# Reshaping a nanobody's interface with a DUF3562 protein

The target, a DUF3562 domain-containing protein from Mycobacteriaceae: MAEIAEEQMIIRIERRLIAMYGHLPPDQVAGAIRNARARFEPSTVRDFIPLLIERRARAELAAAT

The starting nanobody: QVQLQESGGGLVQPGGSLRLSCAASGRSISTFDMSWFRQAPGKEREFVATAYSDDGSTFYADSVQGRFTVSRDNAKNTVYLQMNSLKPEDTAVYYCAIARITRGGSLTPYWGQGTQVTVSS

Computed backbone of the complex, before any changes:
Amino acid sequence: MAEIAEEQMIIRIERRLIAMYGHLPPDQVAGAIRNARARFEPSTVRDFIPLLIERRARAELAAAT
Amino acid sequence: QVQLQESGGGLVQPGGSLRLSCAASGRSISTFDMSWFRQAPGKEREFVATAYSDDGSTFYADSVQGRFTVSRDNAKNTVYLQMNSLKPEDTAVYYCAIARITRGGSLTPYWGQGTQVTVSS
Repeated sequence: MAEIAEEQMIIRIERRLIAMYGHLPPDQVAGAIRNARARFEPSTVRDFIPLLIERRARAELAAAT
Repeated sequence: QVQLQESGGGLVQPGGSLRLSCAASGRSISTFDMSWFRQAPGKEREFVATAYSDDGSTFYADSVQGRFTVSRDNAKNTVYLQMNSLKPEDTAVYYCAIARITRGGSLTPYWGQGTQVTVSS
């Protein structure tokens, strides 16, 4: 149940980043999200993980532009 | 060390408004993403809103999008949550929170003590 809520938040973050970086291919946004998810996969403290995923993905995408 | 103290909770009727404050001490909040979470009795803590420190952008849970607004005042070292169009399901203890990444890459959360919001007729 908590894992499903985390996933739903990440999906909303991806949609937000696609809109924010509308000049980049959506697959690039998906890739940045995937990289960030892998970075935080081992963490046991999950409350902040979607927010940290967004921060790391935004940093990757900003560097690409 | 950062210490967080929420205030502004109370009893309000459905459709009403309330503004929560989270005063930080020990460190400036200017470099931290500031988040609100809430926990209703018998339920897991859930995310509400965050104000990102780098560009001032915000992100909200679907259940509060359009009704709640998070903001920060770095001069007062305080973050706010403006809650409009309140519903009974918004009844919860509201927590202000930050997460720090330690030198080793570990995540360390800091939580306030919480403030009770009750939406009832």

The site was mostly helical, with hydrophobic residues such as Met9, Phe48, Leu51 and Leu52 among charged ones such as Arg12, Arg16, Glu54, Arg55 and Arg58. All structures and binding outcomes here came from computation, not experiment. Residues are numbered sequentially along each chain, without an antibody scheme. Every swap was made in the nanobody, and each variant was compared with the working design, the best so far.

## CDR2 and the CDR3 contact patch

Y52R+T58Q changed Tyr52, which packed against and hydrogen-bonded to target Glu54, and Thr58, which made a backbone hydrogen bond with target Arg16. Predicted affinity decreased, and no reliable pose emerged. Arginine might have paired with the glutamate, but it may also have been repelled by the target's nearby arginines.

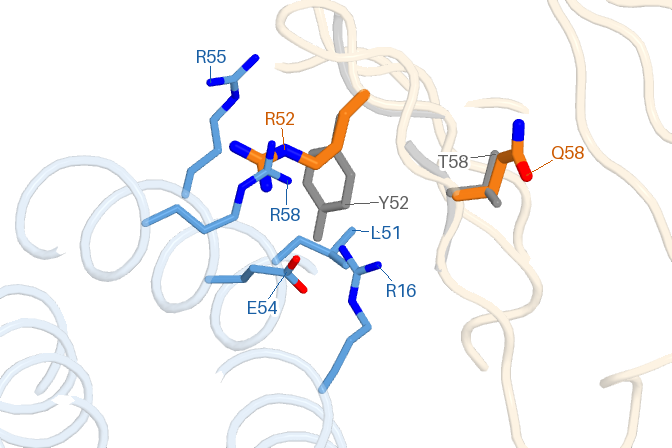
Y52R+T58Q overlaid on the starting pose near target Arg16 and Glu54, with old side chains gray, new ones orange and target residues blue. Each close-up shows one of several predicted models, with close polar atoms joined by dashes; the text counts only contacts that most of the models share.

T50D+Y52M+S57L+L107I again replaced Tyr52, along with Thr50 (against target Leu51), Ser57 (hydrogen-bonded to target Arg58) and Leu107 (against target Val45, Phe48 and Leu52). The variant was predicted to bind worse, and its placement was uncertain. Putting a charge beside a leucine and removing two hydroxyls were both plausible costs.

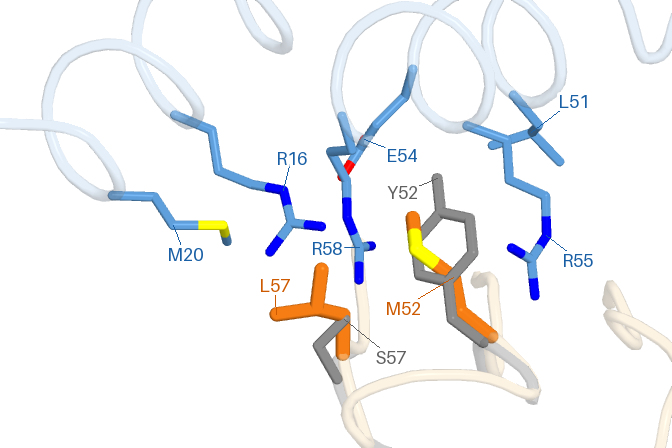
Y52M and S57L overlaid on the starting pose near target Glu54 and Arg58.

S57Y+A99L enlarged two small residues: Ser57, at target Arg58, and Ala99, on target Phe48. Predicted affinity stayed about level. Tyr57 hydrogen-bonded to target Arg16 and Glu54 and packed against them, Met20 and Arg58, while Leu99 added target Val45 and Leu52. However, the nanobody's Ile101 and Leu107 lost target Leu52, and its Asp54 stopped packing on target Arg55, so gains and losses may have cancelled.

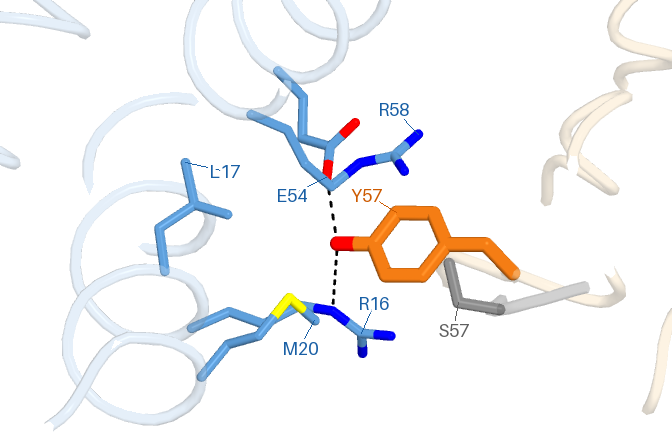
S57Y beside target Arg16, Met20, Glu54 and Arg58.

Y52A+S57K altered the residues hydrogen-bonded to target Glu54 and Arg58. The modelled interaction got weaker, with no dependable pose. Alanine offered neither a ring nor a hydroxyl, and lysine probably suited the arginine-rich surroundings poorly.

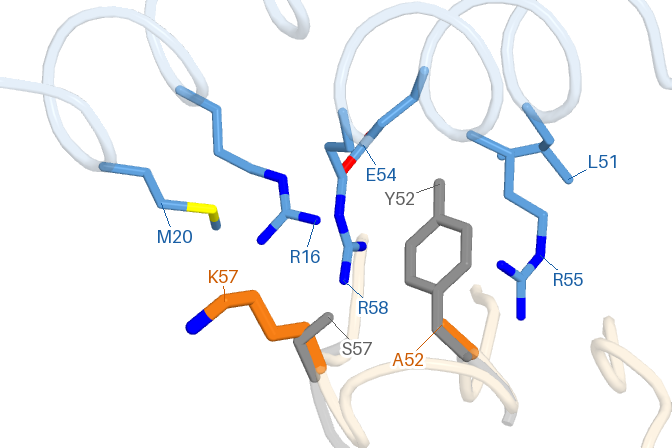
Y52A+S57K overlaid on the starting pose near target Arg16, Glu54 and Arg58.

Y52G+L107H replaced the tyrosine at target Glu54 and the leucine on target Val45, Phe48 and Leu52. These swaps were predicted to impair binding and left the pose unresolved. Losing a whole side chain while making a hydrophobic contact more polar may have loosened both loops.

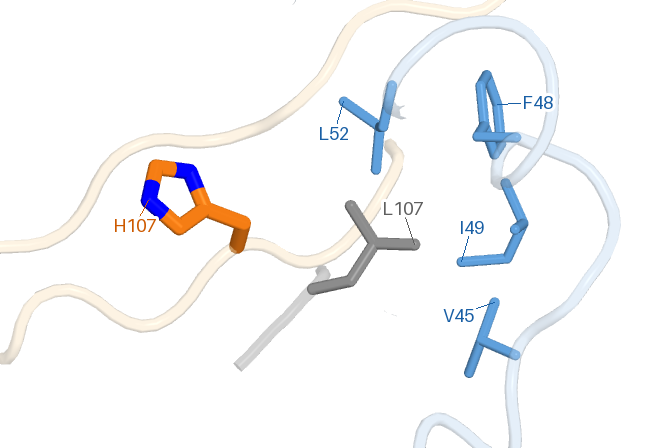
L107H overlaid on the starting pose beside target Val45, Phe48 and Leu52.

Y52H+S53N+S57N+L107P revisited Tyr52, Ser57 and Leu107, and included Ser53, which hydrogen-bonded to target Arg55. The variant was roughly equal by the score. His52 hydrogen-bonded to target Glu54 and Arg58, Asn53 kept the serine's bond, and Pro107 packed against target Ser43, Ile49 and Leu52. Asn57 made only glancing contacts, and the nanobody's Asp54 lost its packing on target Arg55 and its salt bridge to Arg58. Histidine, another ring able to hydrogen-bond, may have stood in for tyrosine.

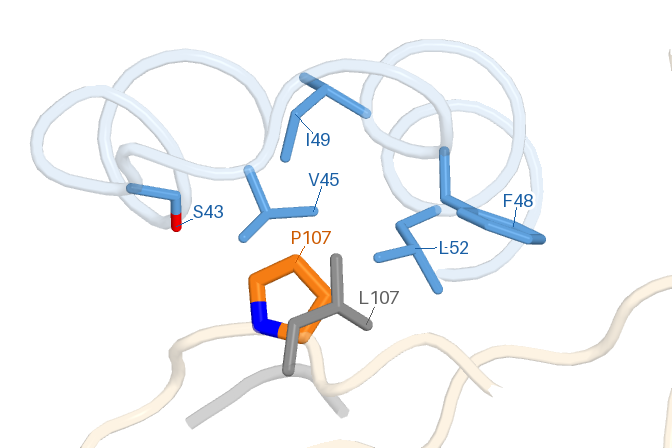
L107P among target Ser43, Val45, Phe48, Ile49 and Leu52.

## Around target Arg58 and Leu52

D55N neutralized Asp55, which formed a salt bridge with target Arg58. Predicted affinity increased greatly, and this became the working design. Asn55 only grazed the arginine, and the nanobody's Ser53 lost its hydrogen bond to target Arg55, so the contacts did not explain the gain. Perhaps a second negative charge next to the nanobody's Asp54 had cost more in repulsion and lost hydration than its salt bridge repaid.

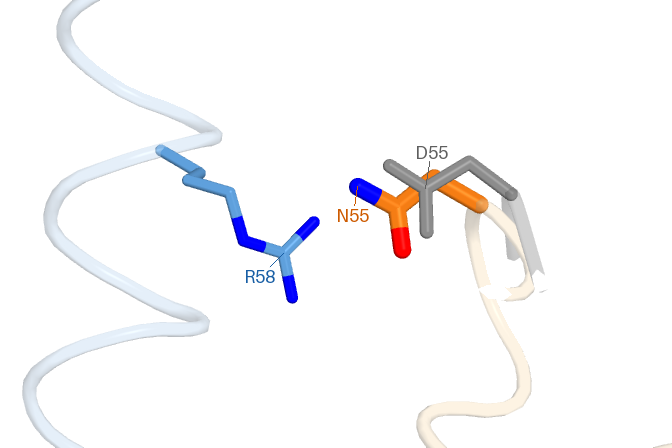
D55N beside target Arg58.

F32Y+L107I changed Phe32, which had no stable target contact, and Leu107, now resting on target Val45 and Leu52. The variant was predicted to bind better, and both swaps were kept. Tyr32 also lacked a lasting contact, and Ile107 touched the same pair as leucine had. A subtle change in fit or loop shape was possible, but neither swap could be credited alone.

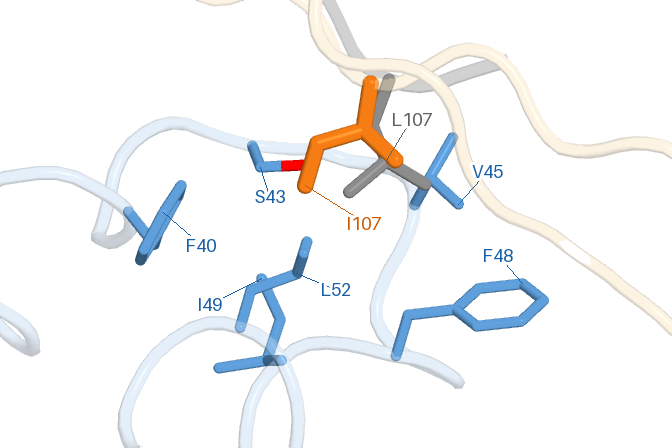
L107I near target Val45, Phe48 and Leu52.

## Across the three binding loops

S35N+Y52G+N55K+G105D replaced Tyr52, now against target Glu54 and Arg55, plus Ser35, Asn55 and Gly105, which brushed target Leu51, Arg58 and Arg39, respectively. The modelled interaction got much weaker. Asn35 packed on target Phe48 and Asp105 formed a salt bridge with target Arg39, but Gly52 and Lys55 held no stable contacts. The nanobody's Asp54 also lost its packing on target Arg55, and its Ser57 a hydrogen bond to target Arg16. CDR2's losses probably outweighed the additions.

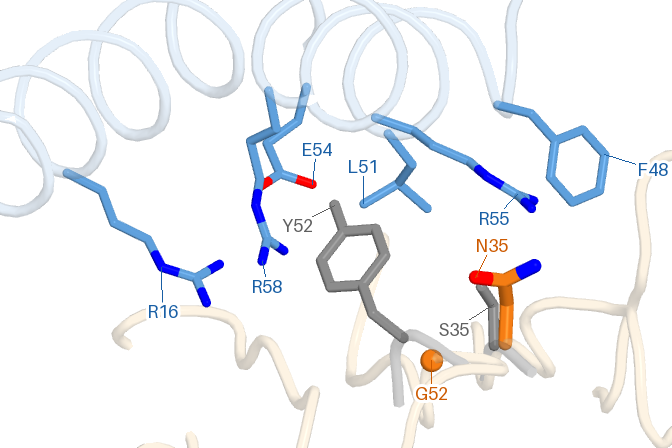
Y52G and S35N near target Phe48, Leu51, Glu54 and Arg55.

S35F+F59R changed Ser35, at the edge of target Leu51, and Phe59, which lay against target Met9, Arg12, Ile13 and Arg16. Predicted affinity decreased sharply, and no trustworthy pose was found. Arg59 would have brought positive charge to two target arginines, while Phe35 may have crowded the interface.

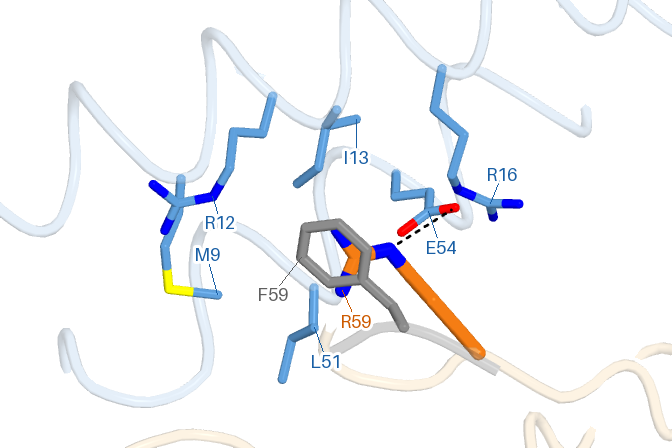
F59R beside target Met9, Arg12, Ile13 and Arg16.

S28T+T50N+R100E+I101L changed Thr50, on target Leu51, and Ile101, on target Phe40 and Leu52, along with Ser28 and Arg100, which had no persistent contacts. The variant was superior by the score, and all four swaps were carried forward. Asn50 still packed on target Leu51, Leu101 retained only target Phe40, and the other two remained out of steady contact. The contacts offered no explanation, although reversing the charge at 100 may have suited this arginine-rich site from a distance.

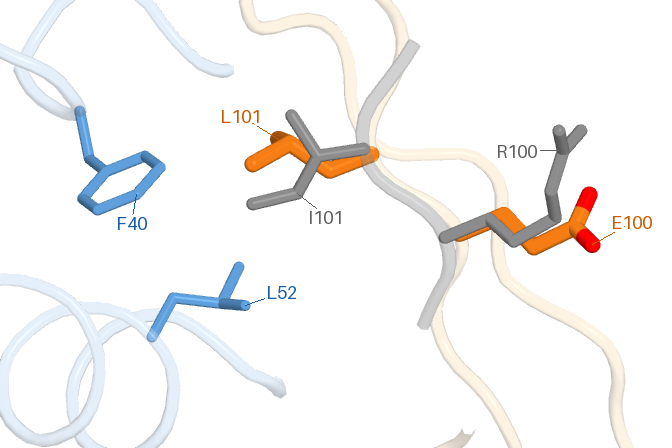
I101L and R100E with target Phe40 and Leu52.

## The partners of target Arg55 and Arg16

D54L+L101W replaced Asp54, which packed on target Arg55 and formed salt bridges with it and Arg58, and Leu101, on target Phe40. The pair was predicted to impair binding severely. Leu54 merely skimmed target Arg55, and Trp101 left target Phe40 for a faint contact with Leu52. The nanobody's Ser53 and Ser57 regained hydrogen bonds to target Arg55 and Arg58, respectively, but these apparently could not offset the losses, which included Tyr52's packing on target Arg55.

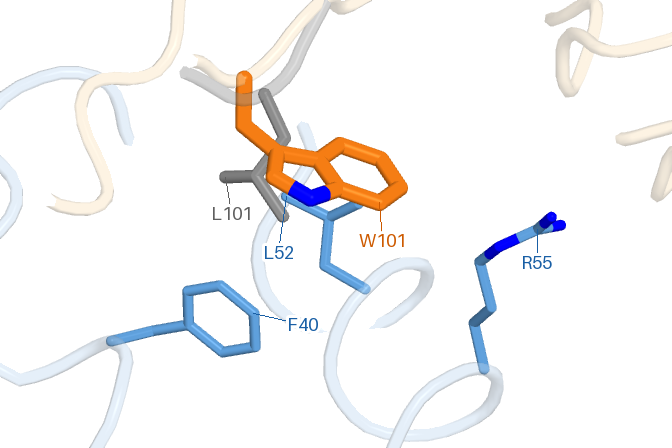
L101W near target Phe40, Leu52 and Arg55.

D33T+Y52L+I98T+G105Y altered Asp33, salt-bridged to target Arg55, and Tyr52, against target Leu51, Glu54 and Arg55. Ile98 and Gly105 had only light contact with target Phe48 and Arg39. The variant was predicted to bind far worse and could not be placed reliably. Removing two partners of target Arg55 at once was a plausible cause.

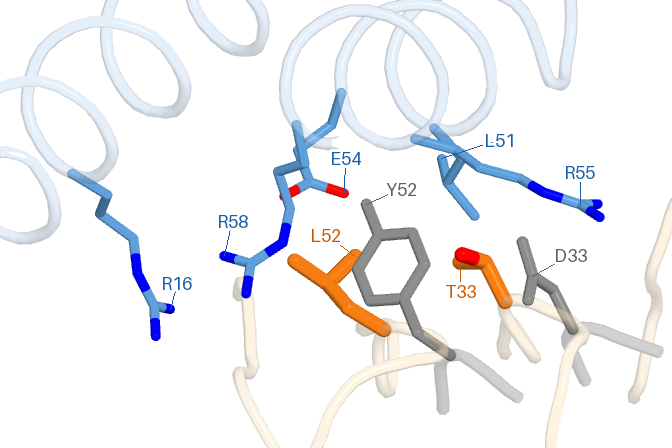
Y52L and D33T overlaid on the working design's pose near target Leu51, Glu54 and Arg55.

N50L+D54E+F59Q+L101M changed the residues on target Leu51 (Asn50), Arg55 and Arg58 (Asp54), the helix from Met9 to Arg16 (Phe59) and Phe40 (Leu101). The modelled interaction became far weaker, without a settled pose. Glutamine lacked the broad face of a phenyl ring, and glutamate's extra length may have misplaced the charge.

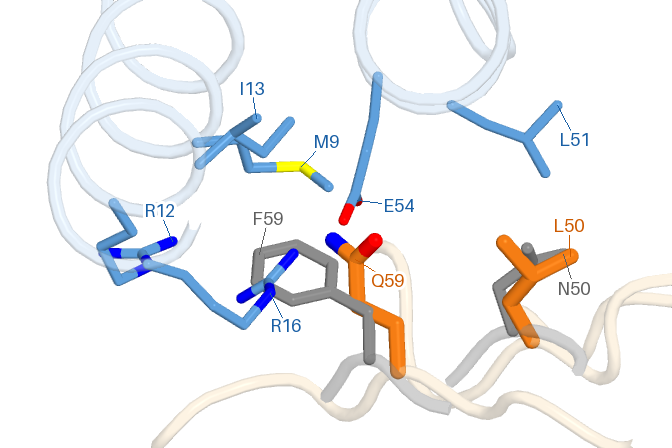
F59Q and N50L near target Met9, Ile13, Arg16 and Leu51.

F59W+I98A enlarged the ring on target Met9, Arg12, Ile13 and Arg16, and shortened Ile98, which scarcely reached target Phe48. By the score, it was markedly inferior. Both new residues kept the old contacts, and hydrogen bonds even appeared from the nanobody's Glu44 and Tyr52 to the backbones of target Ala2 and Leu51, respectively. The contacts thus left the drop unexplained; tryptophan may have fitted awkwardly, or Ile98 may have been supporting CDR3.

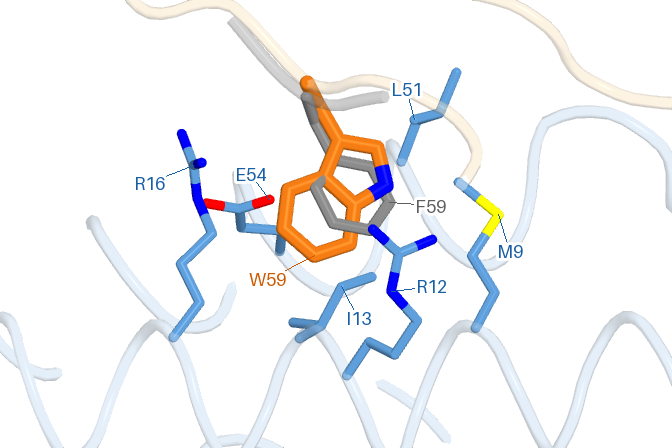
F59W beside target Met9, Arg12, Ile13 and Arg16.

D33H+I98F replaced the aspartate paired with target Arg55 and the isoleucine bordering target Phe48. Predicted affinity decreased steeply. Phe98 gained no real contact, and His33 packed on target Arg55 without a salt bridge. The nanobody's Asp54 lost both its packing and its salt bridge there too, so the arginine's loss of both acidic partners likely contributed.

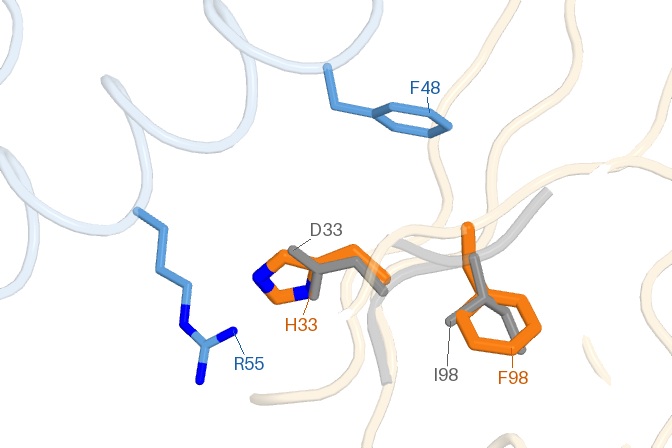
D33H+I98F with target Phe48 and Arg55.

## The interface as a whole

The best design carried S28T+F32Y+T50N+D55N+R100E+I101L+L107I. It had a confidently modelled interface and was predicted to bind far better than the starting nanobody.

Its sequence: QVQLQESGGGLVQPGGSLRLSCAASGRTISTYDMSWFRQAPGKEREFVANAYSDNGSTFYADSVQGRFTVSRDNAKNTVYLQMNSLKPEDTAVYYCAIAELTRGGSITPYWGQGTQVTVSS

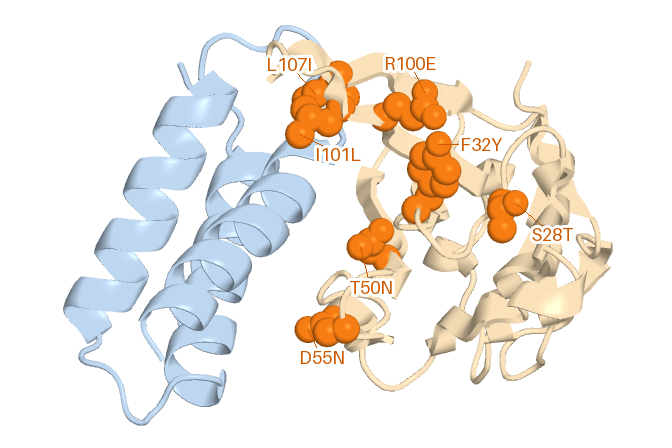
The final complex, with the target pale blue, the nanobody pale orange and side chains that differ from the start as orange spheres.

The predictions favored aspartates at nanobody positions 33 and 54 to engage target Arg55 and Arg58, with neutral asparagine at 55, the only swap tested alone. They favored a hydrogen-bonding ring at 52 for target Glu54, tyrosine or possibly histidine, and phenylalanine at 59 against target Met9, Arg12, Ile13 and Arg16. Leu101 on target Phe40 and Ile107 on target Val45 and Leu52 supplied medium-sized aliphatic contacts.

Residues that were never varied carried much of the remaining interface. The nanobody's Phe37, Ala97, Pro109 and Trp111 packed around target Phe48, and its Phe47 covered target Met9 and Leu51. Its Arg45 and Asp62 formed salt bridges with target Asp47 and Arg12, respectively.

The predictions argued against adding positive charge to CDR2, removing the ring at 52, or replacing Asp33, Asp54, Phe59 or Ile98, although all these changes came with other swaps. Extra contacts alone were a poor guide to predicted affinity.